The surface our binder covers is a patch of helices and loops on a tRNA (guanosine(18)-2'-O)-methyltransferase from Planctomycetaceae, where arginines lie among nonpolar and small polar side chains.

The target sequence: MSPQDTRHPPAPQGSSSGPEWLARLQDLLTEDRRRRLDSVLARRTRRLTLVLDDIRQEHNVSAVLRSAEAFGIQDVYVIETDESFQVTAKVAMGSHRWLTLHRFHGPEASPACLQALQAGGYRLAATGPPRDGAISFETLDFDRPLAIALGNERLGLSPAILAAAECCVTIPMQGFVESLNISVAAAILLQQLTSRLRGSPVDWRLTEAERSELLLDWTRKSIPSVDLIEARWRAAEEAR

The starting minibinder, 71 residues long: MDYSKLSREEFKKYLKDMLKIYKKLPTEKNKAYKIVRNDLAYLEFFDDADDDDFNQLKKSLKYHNKMLKSE

A model of the two together, with the target as the first chain:
């Protein structure tokens, strides 16, 4: 934000973008959009998240983010260590616009992401093939918020993520195949974990503060050029 | 033109045509160009947009046009 411009009068008391502006912005939505925002927010959770560890193919990232949105997790943590390559910047504007993407870019991306996950209280689970020491994802509990790490299509999870993971989980399989496409694995994990989470006694819903913040954000995202509308409203209030 | 009855493809073409017109206007009318550009980007980006997204865009465009006329 620019340094403060002392030529402008101070904003009137009560002209903030809080509940008053939310109601005005909501009037610009269709009734169907208002109902859908409320319905989706009611079932959103931050208790489960994903870590995308250097996934390089746009179609895989797009499919994973679409599943995350569809199954109602809010946060996705994205590690992109190659400074010349930012897959999630290209895909962030579609159906994924409702998600909160935590992007970590460059050579310090992995430690920065891990620090953020730790600050959020997340238990980190690595995904991997069925091997000794791997547990079925079906046995994961929700005593702590849970972050599931998904690895690079060719290389798997980075050493930094593997070292920080508290456990390794697998999708049980009964055939010759020992791995699935990462977007398929993500959909299976998300569907089953969110279903179990929502059926558990754990408080998985958004807090009132989180819900209010997201409702305002999603209302604004539903209105193209909303910043021009808000600037006009601000100017009209200042002219009084 | 009553764009409220246009199909998605007709509406997209309408916005592209308006963008060409607005691009030629003096700078003080750049608000219209910016609105139409953003609306077109919205339609092109959301290839999985449903009828609700489309109806929301039409409503928003009507409001923006009303604001521009009051200037």
């Amino acid at each position: 934000m620019s340094p403060q411009d002392t030529r402008h009068p101070p904003a009137p008391q009560g002209s903030s973008s809080g509940p008053e502006w939310l109601a005005r912005l909501q009037d610009l939505l269709t009734e169907d959009r208002r109902r859908r925002l409320d319905s989706v927010l009611a079932r959103r959770t931050r208790r489960l998240t994903l870590v995308l560890d250097d996934i390089r193919q746009e179609h895989n990232v797009s499919a994973v983010l679409r599943s995350a949105e569809a199954f109602g997790i809010q946060d996705v943590y994205v590690i992109e260590t190659d400074e010349s390559f930012q897959v999630t910047a290209k895909v962030a504007m579609g159906s994924h616009r409702w998600l909160t993407l935590h992007r970590f870019h460059g050579p310090e991306a992995s430690p920065a992401c891990l620090q953020a996950l730790q600050a959020g209280g997340y238990r980190l689970a690595a995904t991997g093939p069925p091997r000794d020491g791997a547990i079925s994802f079906e046995t994961l509990d929700f005593d702590r918020p849970l972050a599931i790490a998904l690895g690079n299509e060719r290389l798997g999870l980075s050493p930094a993520i593997l070292a920080a993971a508290e456990c390794c989980v697998t999708i049980p399989m009964q055939g010759f195949v020992e791995s699935l496409n990462i977007s398929v694995a993500a959909a299976i994990l998300l569907q089953q974990l969110t279903s179990r989470l929502r059926g558990s006694p754990v408080d998985w819903r958004l807090t009132e503060a989180e819900r209010s913040e997201l409702l305002l954000d999603w209302t604004r995202k539903s209105i193209p050029s909303v910043d021009l509308i808000e600037a006009r409203w601000r100017a009209a209030e200042e002219a009084r | 033109m009553d764009y409220s009855k246009l199909s998605r493809e007709e509406f997209k073409k309408y916005l592209k045509d308006m963008l060409k017109i607005y691009k030629k206007l003096p700078t003080e009318k750049n608000k219209a160009y910016k609105i139409v550009r953003n609306d077109l980007a919205y339609l092109e980006f959301f290839d999985d947009a449903d009828d609700d997204d489309f109806n929301q865009l039409k409503k928003s465009l009507k409001y923006h046009n009303k604001m521009l006329k009051s200037e």

All structures and outcomes here come from comparing computed models, and none is measured. Each variant makes one swap in the binder and is judged against the best design so far.

Q: The starting design cannot be placed reliably on the target, so Asn38, in the binder's second helix, has no assignable partners. True or false: p.Asn38Asp weakens predicted binding.

A: False; it barely shifts. Asp38 rests against the target's Ser225 and hydrogen-bonds to it, but this brings no clear advantage, and we keep Asn38.

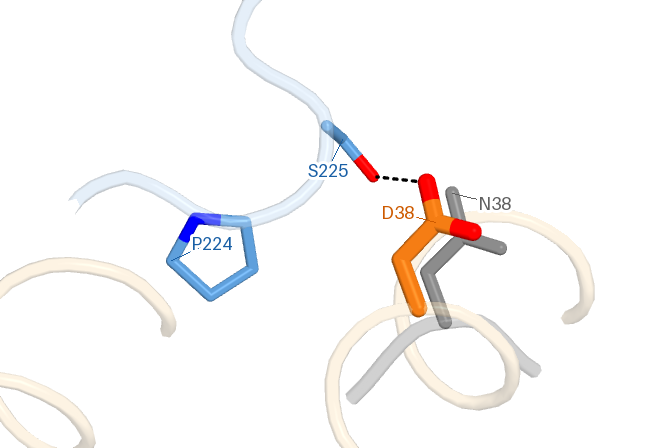
The p.Asn38Asp swap, with the old side chain gray, the new one orange, and target Pro224 and Ser225 blue. Only one of the repeated predictions is pictured each time, with dashes for its possible hydrogen bonds; only those that persist from model to model count as bonds in the text.

Q: The partners of Tyr63, in the binder's third helix, are equally uncertain. Is the binder expected to bind better with p.Tyr63Leu?

A: No, worse, so Tyr63 stays. This variant has no trustworthy placement either, so contacts cannot explain the result, though losing the aromatic ring or its hydroxyl may matter.

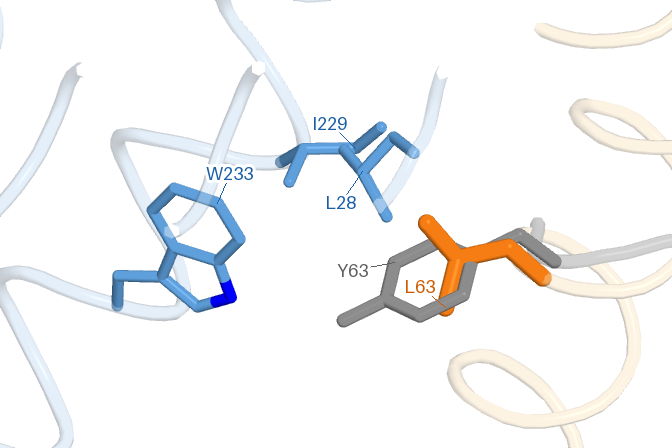
The p.Tyr63Leu swap, shown with target Leu28, Ile229 and Trp233.

Q: Leu68 lies near the end of that helix, also without defined contacts. Does p.Leu68Tyr leave modelled binding better or worse?

A: Neither; it looks about equal. Tyr68 only grazes the target's Leu228, apparently too little to matter, and we keep the leucine.

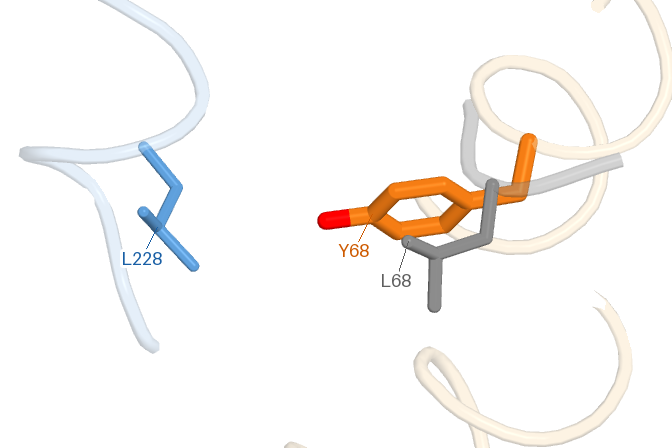
The p.Leu68Tyr swap, shown with target Leu228.

Q: Back in the binder's second helix, we cannot yet say what Asp39 touches. Say whether p.Asp39Thr hurts or helps predicted binding.

A: It helps greatly, and this becomes the best design so far. Thr39 just brushes the target's Pro224, which hardly explains so large a gain. Perhaps the benefit lies in removing a carboxylate, which is costly to shield from water beside a nonpolar proline ring.

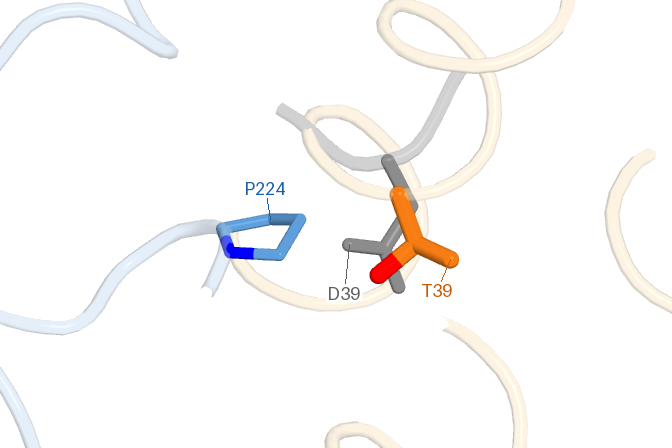
The p.Asp39Thr swap, shown with target Pro224.

Q: With Thr39 in place, His64 in the binder's third helix hydrogen-bonds to the backbone of target Pro224 and lies against Ser225 and Ile229. Does p.His64Ile bring about stronger computed binding?

A: No, it weakens sharply, and His64 stays. Of those partners, Ile64 keeps only Ile229. Other contacts rearrange, with binder Asp48 switching its salt bridge from target Arg97 to Arg66. The likely problem is that isoleucine's side chain cannot supply the hydrogen bond.

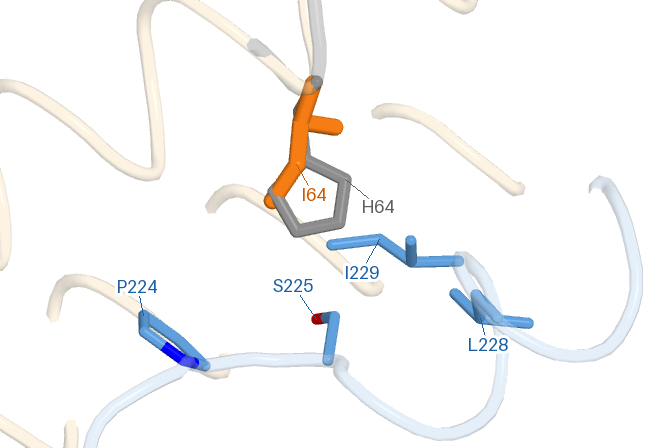
The p.His64Ile swap, shown with target Pro224, Ser225, Leu228 and Ile229.

Q: Phe45, in the binder's second helix, leans on the target's Met93. True or false: p.Phe45Ser makes a weaker binder in the prediction.

A: False, it is predicted to be stronger, and we carry Ser45 forward. Serine still meets Met93 and adds a hydrogen bond to target Arg97. Binder Asp52 and Gln56 gain contacts with target Arg33, while binder Asp48 and Asp53 lose salt bridges to Arg97. A small polar group seems to suit this spot, though the wider rearrangement may contribute.

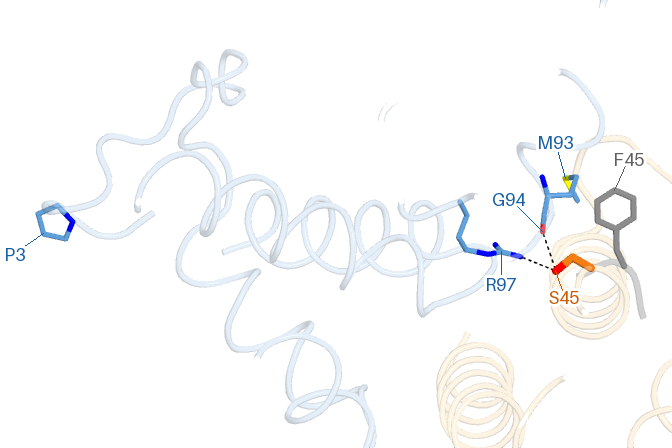
The p.Phe45Ser swap, shown with target Met93, Gly94 and Arg97.

Q: Ile35, earlier in the same helix, sits against the target's Leu228. Does the modelled binder bind better with p.Ile35Leu?

A: No, far worse, so we keep Ile35. Leu35 loses Leu228 and only skims target Ser225, and new contacts from binder Tyr42 and Ser60 do not compensate. The two side chains are the same size but branch differently, so shape probably decides the fit.

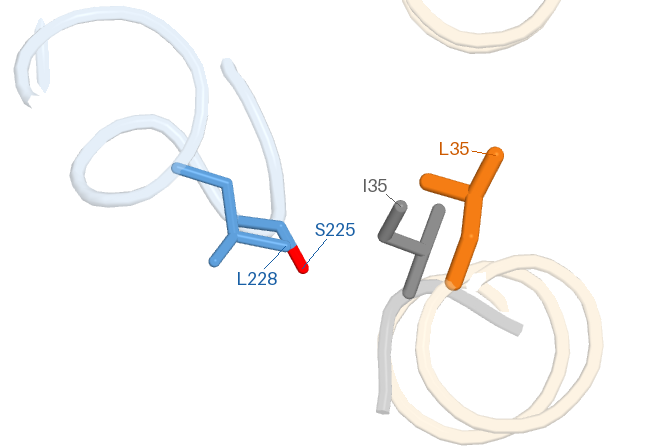
The p.Ile35Leu swap, shown with target Ser225 and Leu228.

Q: Met67, in the binder's third helix, nestles against target Ile229 and Arg232, and its backbone hydrogen-bonds to that arginine. Tell me whether p.Met67Tyr leaves predicted binding better or worse.

A: Much worse, and Met67 stays. Tyr67 scarcely reaches Arg232. Despite a new backbone bond to that arginine, binder Tyr63 loses target Ile229 and Trp233, and binder Ser70 loses its bond to Arg232. A rigid ring may not fit where flexible methionine does.

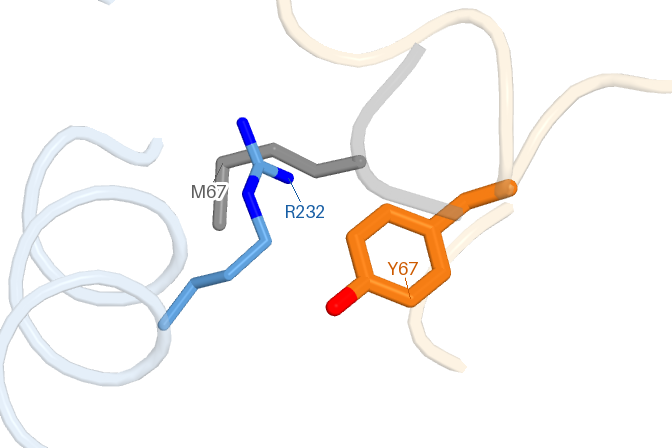
The p.Met67Tyr swap with target Arg232, the old binder overlaid on the new pose.

Q: Gln56, also in the third helix, hydrogen-bonds to the backbone of target Leu28 and Thr30 and touches Leu29, Arg33 and Ser222. Does p.Gln56Asn hurt or help computed binding?

A: Neither, so we keep Gln56. Asn56 still touches Leu29 and Arg33, and bonds to the backbone of Thr30 and Ser222. The shorter amide appears to do much the same job.

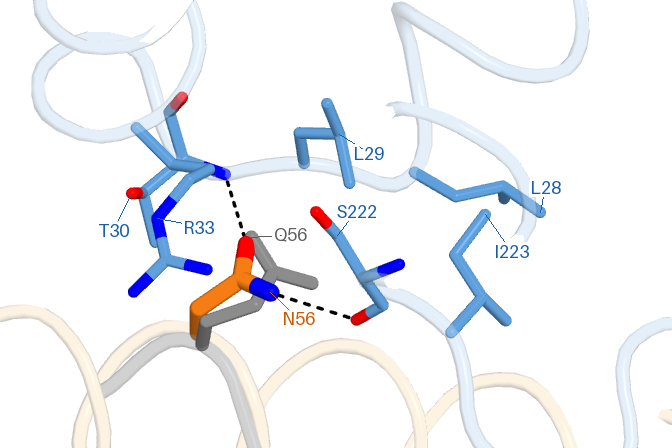
The p.Gln56Asn swap, shown with target Leu28, Leu29, Thr30, Arg33 and Ser222.

Q: Tyr42, in the binder's second helix, hydrogen-bonds to target Arg33 and presses against Arg97, Ser222 and Pro224. Does p.Tyr42Gly bring about stronger predicted binding?

A: No, it weakens, and Tyr42 stays. Gly42 makes no lasting contact, and binder Ser45 and Asp52 lose their links to target Arg97 and Arg36, respectively. Removing the ring probably leaves a gap, and glycine may also loosen the helix.

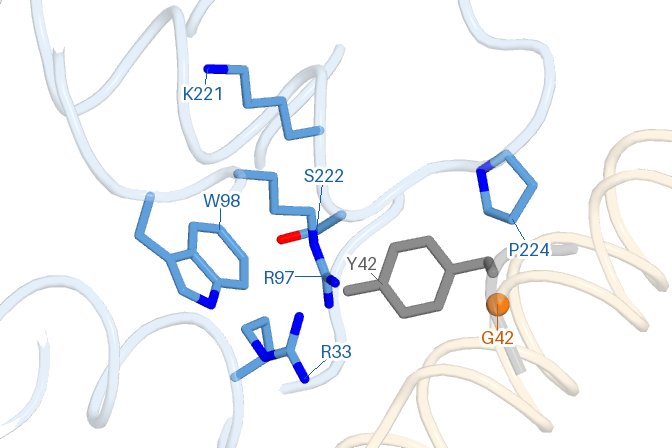
The p.Tyr42Gly swap, shown with target Arg33, Arg97, Ser222 and Pro224.

Q: Return to the binder's Gln56, with its bonds to the backbone of target Leu28 and Thr30. True or false: p.Gln56Met is expected to weaken binding.

A: True, and by a wide margin, so Gln56 stays. Met56 lies against target Leu29, Thr30 and Arg33 but forms no hydrogen bonds. Since asparagine is tolerated, the position seems to need a polar group that can bond to the target's backbone.

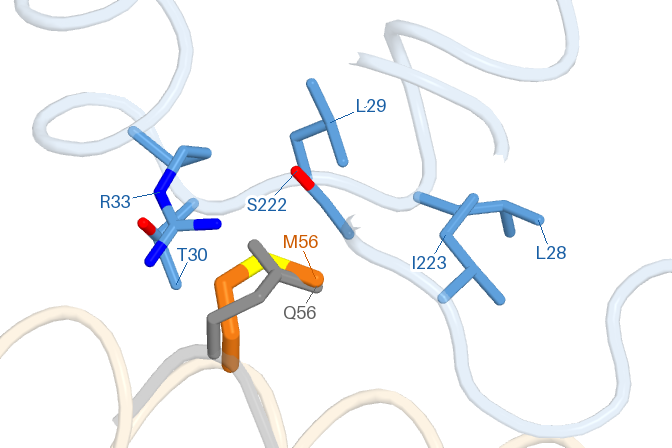
The p.Gln56Met swap, shown with target Leu28, Leu29, Thr30 and Arg33.

Q: In the binder carrying Ser45, His64 still bonds to the backbone of target Pro224 and touches Ser225 and Ile229. Is this design predicted to bind better with p.His64Ile?

A: No, far worse, and we keep His64. Ile64 again holds only Ile229, although binder Ser60 and Glu71 gain contacts. The same result in two backgrounds supports the inference that histidine's hydrogen bond and fit matter.

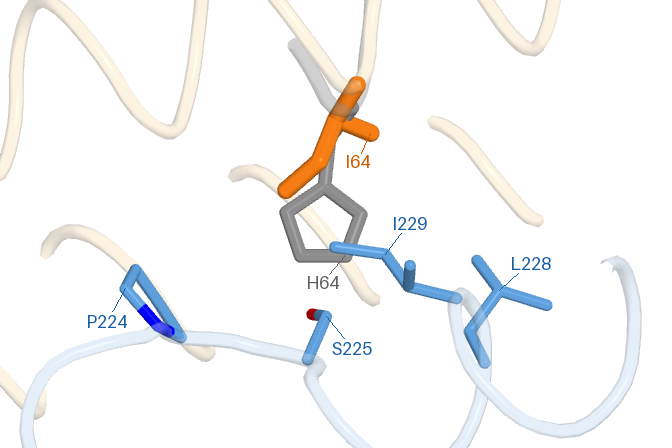
The p.His64Ile swap, drawn with target Pro224, Ser225, Leu228 and Ile229.

Q: Ser45, in the binder's second helix, touches target Met93 and hydrogen-bonds to Arg97. Tell me whether p.Ser45Met leaves modelled binding better or worse.

A: Worse, so Ser45 stays. Met45 spreads over target Met93, Gly94 and Arg97 without the hydrogen bond, and binder Asp47 loses its salt bridge to target Arg66. Both methionine and phenylalanine trail serine, suggesting that a small polar group is worth more here than nonpolar bulk.

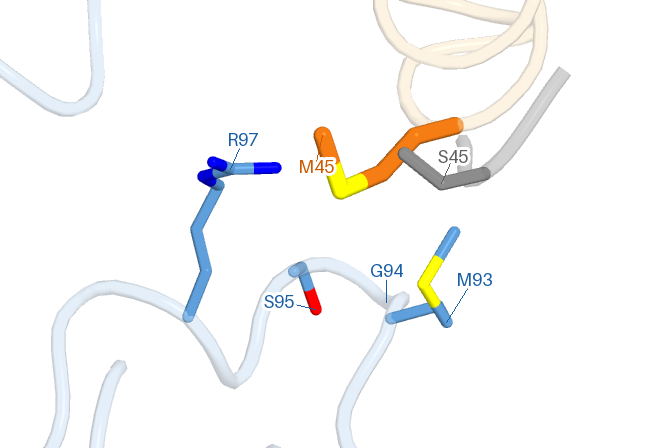
The p.Ser45Met swap, shown with target Met93, Gly94, Ser95 and Arg97.

Q: Consider the binder's Met67 again, resting on target Ile229 and Arg232. Say whether p.Met67Asp hurts or helps predicted binding.

A: It hurts badly, and Met67 stays. Asp67 forms a salt bridge with Arg232 but gives up Ile229, while binder Ser70 and Glu71 lose their own bonds to that arginine. As with tyrosine, the loss of methionine's nonpolar packing is a likely cause.

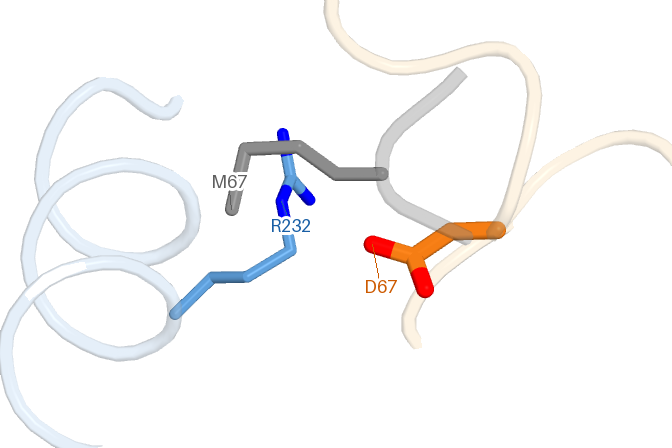
The p.Met67Asp swap with target Arg232, the old binder overlaid on the new pose.

Q: Lys12, in the binder's first helix, has no consistent contact with the target. Does p.Lys12Leu bring about stronger computed binding?

A: Yes, stronger binding is predicted, and we keep Leu12. It has no steady target partner either, and binder Asp52 loses a hydrogen bond to the backbone of target Arg33, so contacts do not explain the gain. Leucine might stabilize the binder's own fold, but that is conjecture.

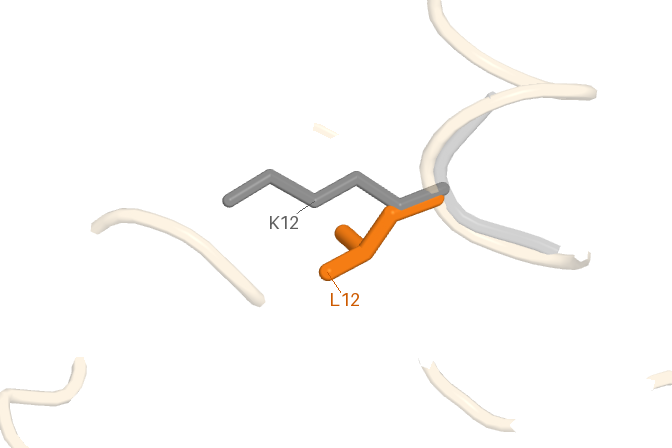
The p.Lys12Leu swap, with no target residue near enough to draw.

The best design overall combines p.Asp39Thr, p.Phe45Ser and p.Lys12Leu. It is predicted to bind far better than the start, with a confidently modelled interface.

Its sequence: MDYSKLSREEFLKYLKDMLKIYKKLPTEKNKAYKIVRNTLAYLESFDDADDDDFNQLKKSLKYHNKMLKSE

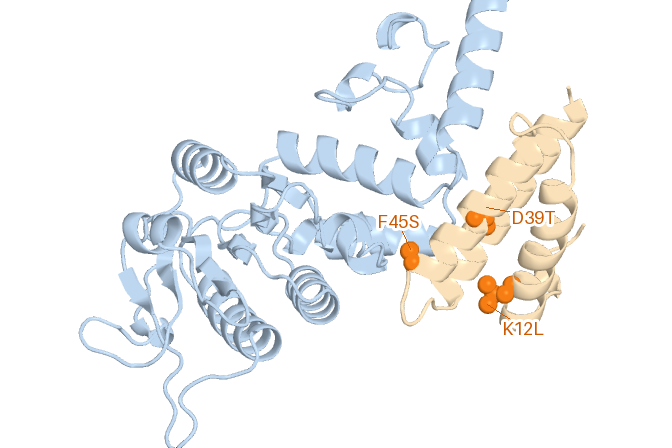
The final complex, with the target pale blue, the binder pale orange, and the side chains that differ from the start as orange spheres.

So what does this target want? Along the binder's second helix, the predictions favor isoleucine at 35 against target Leu228, uncharged threonine at 39 beside target Pro224, tyrosine at 42 spanning target Arg33 and Pro224, and a small hydrogen-bonding residue at 45 near target Arg97.

Along the third helix, they favor an amide at 56 and histidine at 64, both bonding to the target's backbone, with tyrosine at 63 and flexible methionine at 67 covering target Ile229. In the final model, binder Asp47, Asp50, Asp52, Asp53 and Glu71 also pair with target arginines, though no variant tests them directly. Away from the interface, leucine is preferred to lysine at 12.

The predictions argue against aspartate at 39 or 67, a bulky ring at 67, altered branching at 35, removing the rings at 42 and 63, and trading the hydrogen bonds at 45, 56 or 64 for nonpolar bulk.